A binder for this site on a SAM-dependent methyltransferase from Actinomycetes had to suit two kinds of surface. Phenylalanine, leucine and isoleucine side chains offered nonpolar area to bury, but beside them lay aspartates and glutamates, which are costly to shield from water without a polar partner.

The target sequence was: MTDQDLKPFFAAAAAGLTFNAPLGELRAADLIRRLAPAGPGWRALDLGCGNGELLMRLCDAYGISGDGVEREPQDKPHADERARVLGLADRVTFHTADATTWDTPAELVLNVGASHIWGGAEQALTVLHRLTAPGGLLLFGEGCYETDPATAIREIFGDLPDLLGLARLCVAAGFRPLHVAVSTIGEWDDFESDWRAGIERLGTPEARAFADQRRDEYLGGYRGTVGFAWLILTPA

The starting design, a minibinder of 69 residues, was: MALIRRFAYSRTVDELKALLKVFKLIAAKLKKNPSESQSIRPGGIPPEAAQRYVEVLEEVIKQKEEAQQ

This is the structural model for those sequences.
Amino acid sequence: MTDQDLKPFFAAAAAGLTFNAPLGELRAADLIRRLAPAGPGWRALDLGCGNGELLMRLCDAYGISGDGVEREPQDKPHADERARVLGLADRVTFHTADATTWDTPAELVLNVGASHIWGGAEQALTVLHRLTAPGGLLLFGEGCYETDPATAIREIFGDLPDLLGLARLCVAAGFRPLHVAVSTIGEWDDFESDWRAGIERLGTPEARAFADQRRDEYLGGYRGTVGFAWLILTPA
Amino acid sequence: MALIRRFAYSRTVDELKALLKVFKLIAAKLKKNPSESQSIRPGGIPPEAAQRYVEVLEEVIKQKEEAQQ
């Protein structure tokens, strides 16, 4: 197996996901409701947009235009087709590009599970503060520890903040948190199950072994310890 | 103890070898392109953790094969 063998492997997992995050439909709708534009002419920007689903739903809900930036070239054809089906092709544009090159602010900014683009949450928030227009909104999605991790879990997930630490990091970067929440255990269970279901469809011994290991590590390891935070922020 | 080790002893040598093939590719990919860690799971996986998984799997396979002697 080569590096190219892994692309179909993880593409299969991603194909089973509506959102590439532990995010349920009710929370997605609630977040979109909380991101309501304050006036006409607002634009959306999703930095590290993946398949673009959340961006497209936001733009569709409010009749606004937007840009999604994603480095992975496999995402754009799927995002473009989804935009066409939704009637958004004239208003939402997807760019295969490095998000670090983006320099145009927007009123609604999304960065979900994508702080690594700038080397971590602190570095990402500094840039995102410059890219979120005054009076605008940022949706920031980031991993966190909900409880003190055992050494084995910290070895895998690294030095994630807890929720208080993450909120304080956002304030230090010049934001005011308007909404702070974490994904439920049910949202996590669904996300992990759907991810594994995509892998299972490959039908190989390697896919089965990986799915078994991922399932056991989740259920017997990091379930309830590793969380995913959703913060809606406005520039101070 | 590495999280992969907790479950490895209950798996067959063939299952462990299949898993090792996957983690060798992941470790090699992350060594070359660390920014791709997010495609594996939310929050990513550090390259050193992927390499540690390879090392543990090789160790457990060796232990299980030696126990059959």
């Amino acid at each position: 197996m080569t590096d190219q063998d892994l692309k179909p492997f993880f593409a299969a997992a991603a194909a089973g996901l509506t959102f590439n995050a532990p995010l349920g439909e009710l929370r997605a709708a609630d977040l979109i409701r909380r991101l309501a534009p304050a006036g006409p002419g607002w634009r959306a920007l999703d930095l590290g947009c993946g398949n673009g689903e959340l961006l497209m739903r936001l733009c569709d809900a409010y009749g606004i235009s937007g840009d999604g930036v994603e480095r992975e070239p496999q995402d754009k054809p799927h995002a473009d087709e989804r935009a066409r089906v939704l009637g958004l092709a004239d208003r939402v544009t997807f760019h295969t590009a490095d998000a670090t090159t983006w320099d145009t602010p927007a009123e609604l900014v999304l960065n979900v599970g994508a702080s690594h683009i700038w080397g971590g949450a602190e570095q990402a928030l500094t840039v995102l503060h410059r890219l979120t227009a005054p009076g605008g909104l940022l949706l920031f999605g980031e991993g966190c520890y909900e409880t003190d991790p055992a050494t084995a879990i910290r070895e895998i997930f690294g030095d994630l903040p807890d929720l208080l630490g993450l909120a304080r990091l956002c304030v230090a970067a010049g934001f005011r948190p308007l909404h702070v929440a974490v994904s439920t255990i049910g949202e996590w269970d669904d996300f992990e199950s759907d991810w594994r279901a995509g892998i299972e469809r490959l039908g190989t011994p390697e896919a089965r072994a990986f799915a078994d290991q991922r399932r056991d590590e989740y259920l017997g390891g990091y379930r309830g310890t590793v969380g995913f935070a959703w913060l809606i922020l406005t520039p101070a | 103890m590495a999280l992969i080790r907790r479950f490895a002893y209950s798996r067959t040598v063939d299952e462990l070898k299949a898993l090792l093939k996957v983690f060798k590719l992941i470790a090699a990919k992350l060594k070359k392109n660390p920014s791709e860690s997010q495609s594996i799971r939310p929050g990513g996986i550090p390259p050193e953790a992927a390499q540690r998984y390879v090392e543990v799997l090789e160790e457990v396979i060796k232990q299980k094969e030696e126990a059959q002697q």

Nothing here was measured: the structures were predicted, and every binding outcome was inferred from them. Each mutant was built on and compared with the best design so far, called the reference, which was initially the starting design. All mutations were in the binder.

With Arg6 to Glu, Val22 to Tyr and Tyr53 to Val, predicted binding weakened greatly. Val22, in helix 2, had rested against the target's Phe9, Glu206 and Phe210, while Tyr53, in helix 4, had hydrogen-bonded to target Glu217. Arg6 had made little contact. Tyrosine may have been too large for the valine's site, but the mutant could not be placed reliably, so the cause remained uncertain.

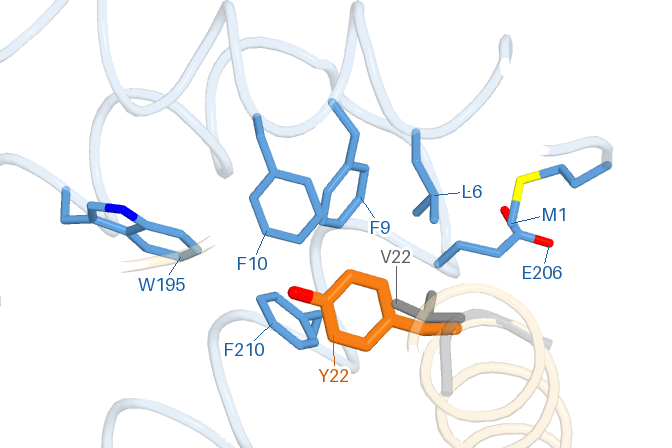
Val22 to Tyr, overlaid on the reference pose, with the old side chain gray, the new one orange and target residues, including Phe9, Glu206 and Phe210, blue. Throughout, dashed lines are the polar contacts of just the one model drawn; the text follows the consensus of the predictions, so the two can differ.

Leu3 to Phe with Ser35 to Thr seemed to diminish predicted affinity. In helix 1, Phe3 kept the leucine's contacts with target Ala152, Ile156, Glu217 and Gly221 and added Ile153, while Thr35, in helix 3, hydrogen-bonded to target Arg71. Losses elsewhere may have outweighed these gains: the binder's Ile4, Ile40 and Arg52 parted from the target's Gln213, Phe10 and Glu155, respectively.

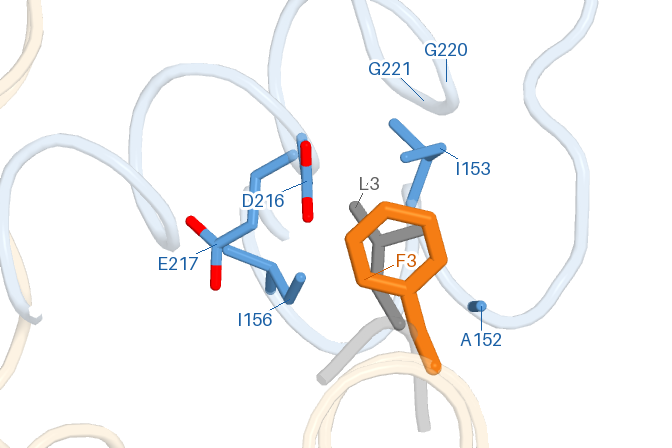
Leu3 to Phe beside target Ala152, Ile153, Ile156 and Glu217.

Val22 to Asp with Ser35 to Asp appeared to impair modelled binding severely, and no reliable arrangement of the complex emerged. Ser35 had only grazed target His116. The likelier culprit was Asp22, which would put a carboxylate against two target phenylalanines and next to the target's already negative Glu206.

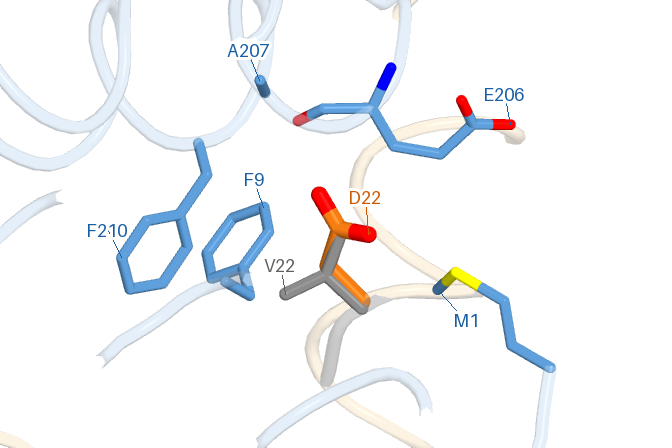
Val22 to Asp, overlaid on the reference pose, near target Phe9, Glu206 and Phe210.

The mutant carrying Lys29 to Tyr and Arg41 to His looked, in prediction, like neither a better nor a worse binder than the reference. Tyr29, in helix 2, lay against target Leu6 as the lysine had. In the loop, His41 kept the contact with target Phe157 and added Tyr222. The rings apparently replaced the packing of the long basic side chains without improving on it, and neither was kept.

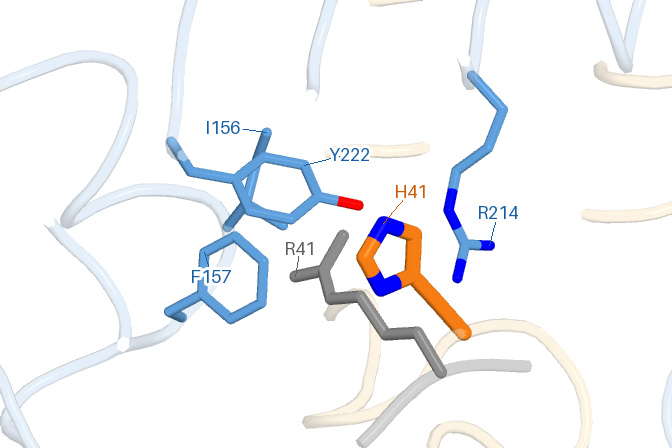
Arg41 to His beside target Phe157 and Tyr222.

With Ile4 to Thr, Arg11 to Lys and Leu19 to Met, computed binding weakened sharply. The smaller Thr4, in helix 1, scarcely reached target Gln213. In the following loop, Lys11 formed a salt bridge to target Asp212 but lacked the arginine's bonds to Gln213 and Asp216. Met19, in helix 2, lost the leucine's contact with target Phe210. Looser packing along this target helix was a plausible cause, though the three mutations could not be separated.

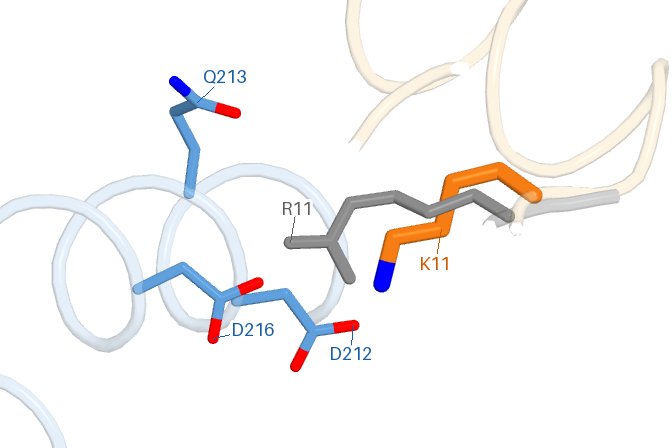
Arg11 to Lys near target Asp212, Gln213 and Asp216.

Leu3 to Phe, Leu25 to Phe and Tyr53 to Trp together seemed to lower predicted affinity. This time Phe3 left target Ala152 and Ile156, and Trp53, lacking the tyrosine hydroxyl, lost the hydrogen bond to target Glu217. In helix 2, Phe25 stayed on target Leu6 and traded the target's Met1 for Asp3 and Phe10. The larger rings apparently rearranged the interface without improving its fit.

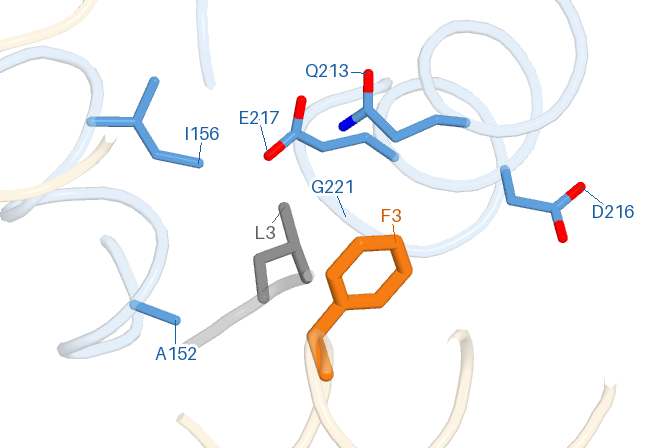
Leu3 to Phe among target Ala152, Ile156, Asp216 and Glu217.

Ala18 to Asn with Arg41 to Trp appeared to have no real effect on predicted binding. Asn18, in helix 2, sat against target Pro205 and Glu206 just as alanine had. Trp41 kept target Phe157, reached Phe210 and Arg214, and hydrogen-bonded to Tyr222. The contacts did not explain why this richer packing brought no benefit, and the reference stood.

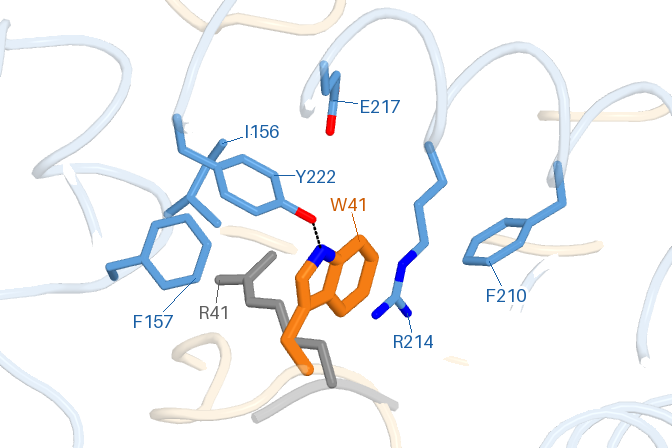
Arg41 to Trp with target Phe157, Phe210, Arg214 and Tyr222.

The mutant combining Val22 to Ala, Glu36 to Ala and Arg52 to Lys looked like a far worse binder in the prediction. Ala22 still touched target Phe210 but fell short of Phe9 and Glu206. Ala36 removed a negative charge near target Glu72, while Lys52, in helix 4, lost the salt bridge to target Glu155. Larger, charged and smaller replacements for Val22 had all accompanied large losses, suggesting a closely fitted nonpolar site, although none was tested alone.

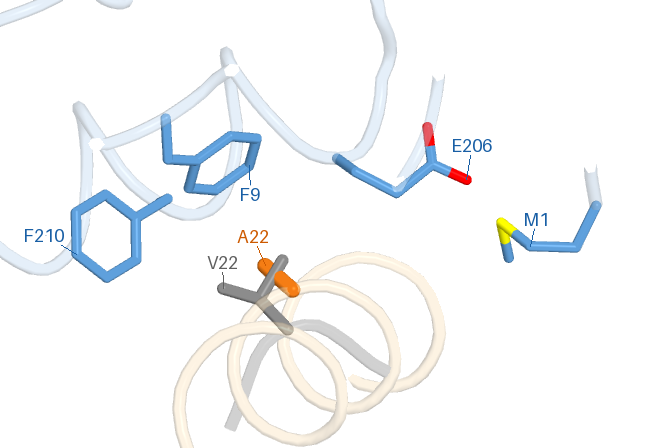
Val22 to Ala beside target Phe9, Glu206 and Phe210.

With Leu3 to His, Phe7 to Lys and Gln38 to Thr, modelled binding weakened greatly, and the binder shifted on the target. His3 retained only target Ala152, and Lys7 hardly met target Asp216, where the phenyl ring had covered both Asp216 and Glu217. Thr38 gained a hydrogen bond to the backbone of target Gly113, but the binder's Ile26 and Lys29 left target Leu6. An opposite charge was apparently no substitute for packing in helix 1.

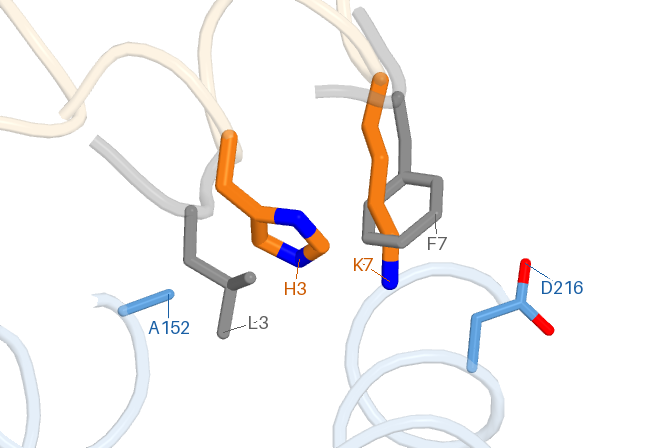
Leu3 to His and Phe7 to Lys near target Ala152 and Asp216, with the old binder overlaid on the new pose.

Leu3 to Tyr, Phe7 to Ile and Ile40 to Tyr seemed to reduce computed affinity. Tyr3 left target Ala152 and Ile156 and hydrogen-bonded to the backbone around Glu217, while Ile7 and the loop's Tyr40 preserved their predecessors' contacts. The cost may have lain elsewhere, since the binder's Ile4, Pro46 and Arg52 separated from target Gln213, Ile156 and Glu155, respectively.

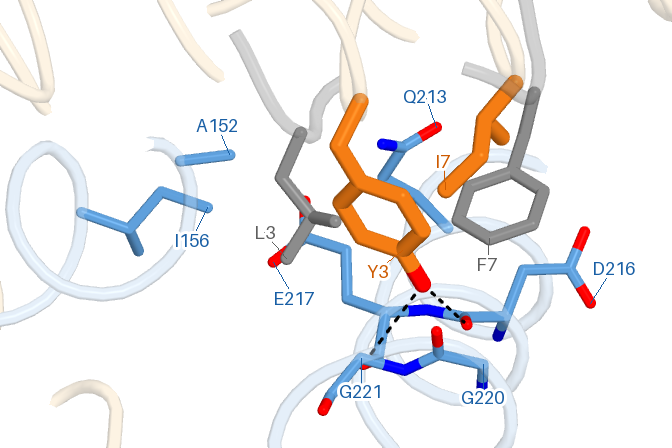
Leu3 to Tyr and Phe7 to Ile with target Asp216, Glu217, Gly220 and Gly221.

Leu3 to Tyr, Ala18 to Asn and Arg52 to Tyr appeared to leave predicted binding about the same, and were not carried forward. Tyr3 again abandoned target Ala152 and Ile156, bonding to the backbone of Glu217, and Asn18 kept the alanine's contacts. Tyr52 gave up the salt bridge to target Glu155. Thus neither a ring at position 3 nor the loss of that bridge was necessarily harmful, a caution against blaming them for earlier declines.

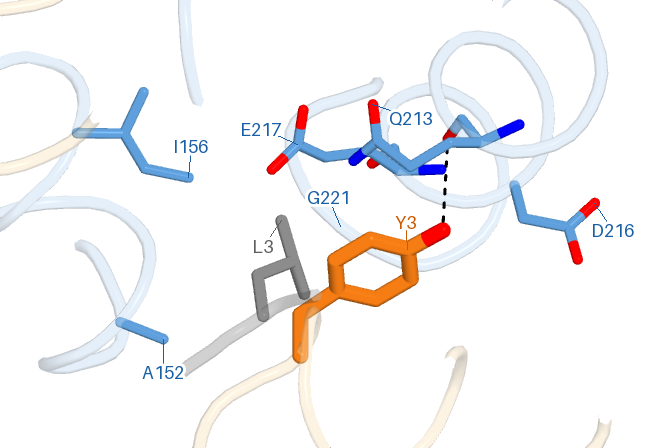
Leu3 to Tyr near target Ala152, Ile156, Asp216 and Glu217.

The mutant with Ile4 to Asn and Lys32 to Tyr looked like a much poorer binder than the reference when modelled. Position 32, in helix 2, had little contact before or after. Asn4 lost the isoleucine's packing against target Gln213, and the binder's Leu3 and Pro46 came away from target Ile156. As with threonine earlier, a polar residue at position 4 accompanied a large loss, suggesting a need for nonpolar bulk.

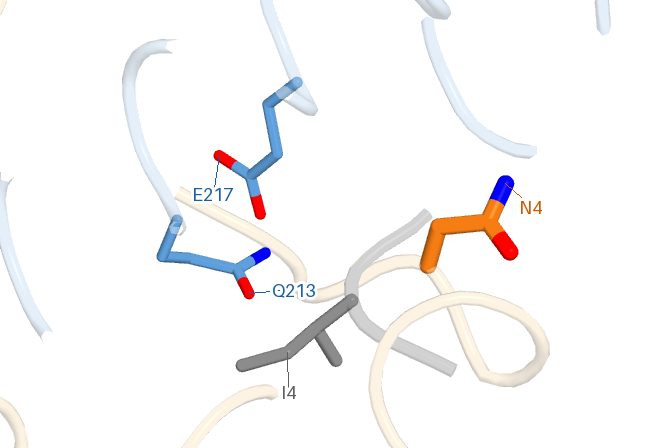
Ile4 to Asn beside target Gln213 and Glu217.

With Lys32 to Asp and Ile40 to Val, predicted binding held steady, and the reference was retained. Asp32 found no lasting partner. The shorter Val40 lost contact with target Phe10 but kept the backbone hydrogen bond to Arg214, which requires no particular side chain. The isoleucine's extra carbon apparently contributed little.

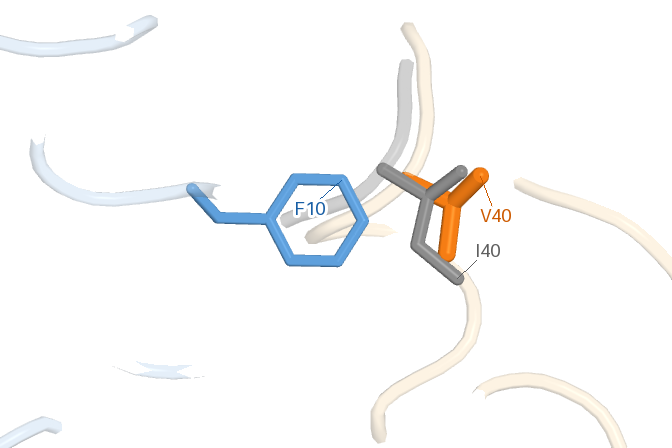
Ile40 to Val next to target Phe10.

Pro42 to Ile with Tyr53 to His seemed to leave computed affinity intact, and neither mutation was adopted. In the loop, Ile42 gave up the proline's packing against target Phe191. His53 preserved the hydrogen bond to target Glu217 and also touched Ile156. Set beside the weaker valine and tryptophan mutants, this hinted that a well-placed hydrogen-bond donor was useful at position 53.

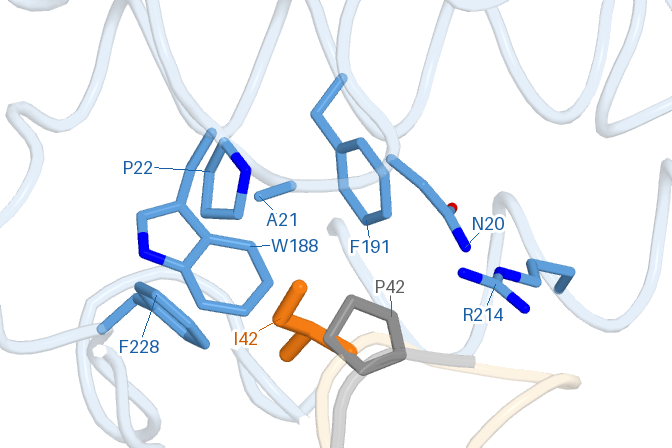
Pro42 to Ile near target Asn20, Trp188 and Phe191.

Phe7 to His with Arg52 to Val appeared to impair predicted binding. His7 kept target Asp216 but lost Glu217, and Val52 could not pair with target Glu155. Both contacts had been lost before without penalty, so the smaller, more polar ring at position 7 may simply have made a poorer packing surface.

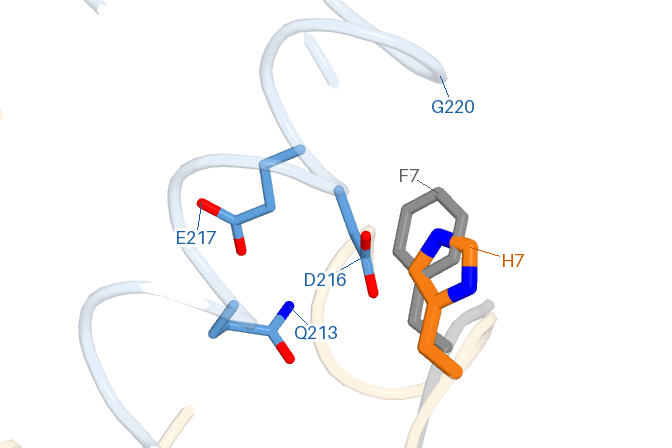
Phe7 to His beside target Gln213, Asp216 and Glu217.

The mutant bearing Ser35 to Asn and Pro46 to Thr looked like a better binder in prediction, and it became the reference. Asn35, like the serine, only skimmed the target. Pro46 had leaned on target Ile156, whereas Thr46 hydrogen-bonded to the backbone of target Glu155 and made a main-chain hydrogen bond with Ile156. The binder's Ile45 also settled against that isoleucine. Threonine supplies a hydroxyl and a backbone NH, both absent from proline, which made this loop mutation the likelier source of the gain.

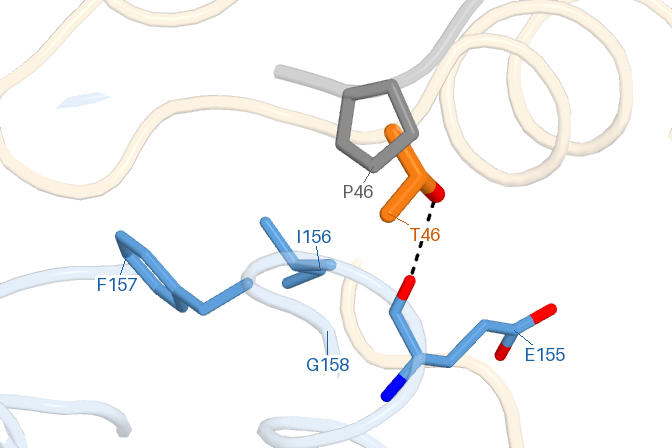
Pro46 to Thr with target Glu155, Ile156 and Phe157.

With Ala18 to Ser, Gly44 to Leu and Gln68 to Glu, modelled binding weakened relative to the new reference. Ser18 stayed on target Pro205 and Glu206, Leu44 remained marginal, and Glu68, in helix 4, had no stable partner. However, the binder's Ile45 and Thr46 lost their newly acquired contacts. Glycine may have allowed a loop conformation that leucine disfavored, and the mutations were discarded.

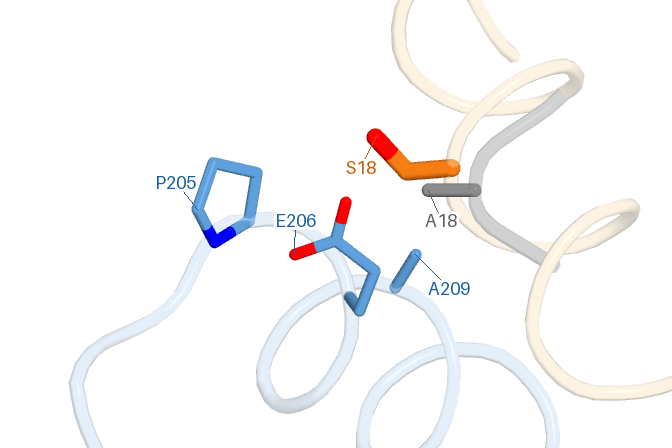
Ala18 to Ser near target Pro205, Glu206 and Ala209.

Lys29 to Leu, Arg41 to Ser and Pro42 to Phe seemed to enhance predicted affinity, and all were kept. Leu29 held target Leu6 and added Asp3. In the reference, Arg41 had lain against target Ile156 and Phe157 and formed a salt bridge with Glu217, all of which Ser41 relinquished. Phe42 exchanged the proline's partners, target Trp188 and Phe191, for Phe10. Better nonpolar coverage of the target's N-terminal helix may have repaid these losses, though no single mutation could be credited.

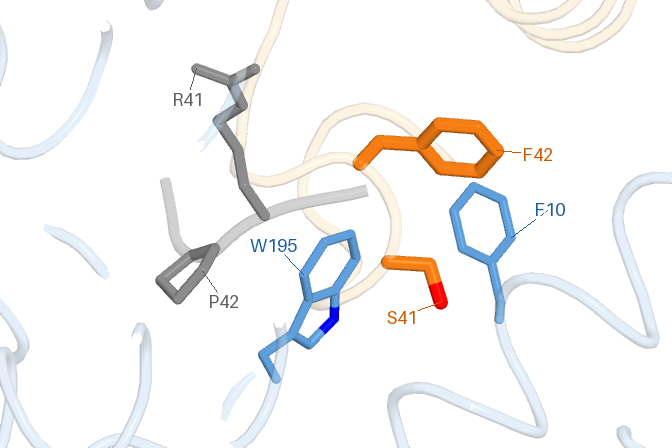
Pro42 to Phe and Arg41 to Ser near target Phe10 and Trp195, with the old binder overlaid on the new pose.

This mutant was the best design overall and was predicted to bind far better than the start, with a confidently modelled interface. It carried Lys29 to Leu, Ser35 to Asn, Arg41 to Ser, Pro42 to Phe and Pro46 to Thr.

Its sequence was: MALIRRFAYSRTVDELKALLKVFKLIAALLKKNPNESQSISFGGITPEAAQRYVEVLEEVIKQKEEAQQ

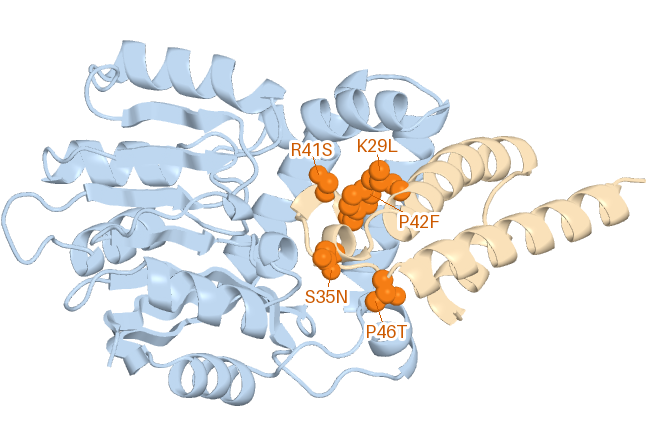
The final complex, with the target pale blue, the binder pale orange and side chains that differ from the start as orange spheres.

Taken together, the predictions favored a nonpolar face on binder helix 2, made of Leu19, Val22, Phe23, Leu25, Ile26 and Leu29, covering the target's Leu6, Phe9 and Phe210. Position 22 appeared to need a compact, branched hydrocarbon. In helix 1, they favored Ile4 and Phe7 against target Gln213 and its acidic neighbors, and every mutant that lost the packing between position 4 and Gln213 fared worse. Polar support came from the binder's Arg11, Lys21 and Tyr53, paired with target Asp212, Glu206 and Glu217, respectively. The favored binder loop combined a small residue at 41, a phenyl ring at 42 against target Phe10, glycine at 44, and threonine at 46 bonded to the backbone of target Ile156.

Because mutations always came in groups, these preferences remained inferences. Within that limit, the predictions argued against resizing or charging position 22, placing polar residues at 4 or 7, removing the hydrogen bond at 53, or adding bulk at 44. They favored well-fitted nonpolar packing and backbone hydrogen bonding over enlarging side chains merely to reach more of the target.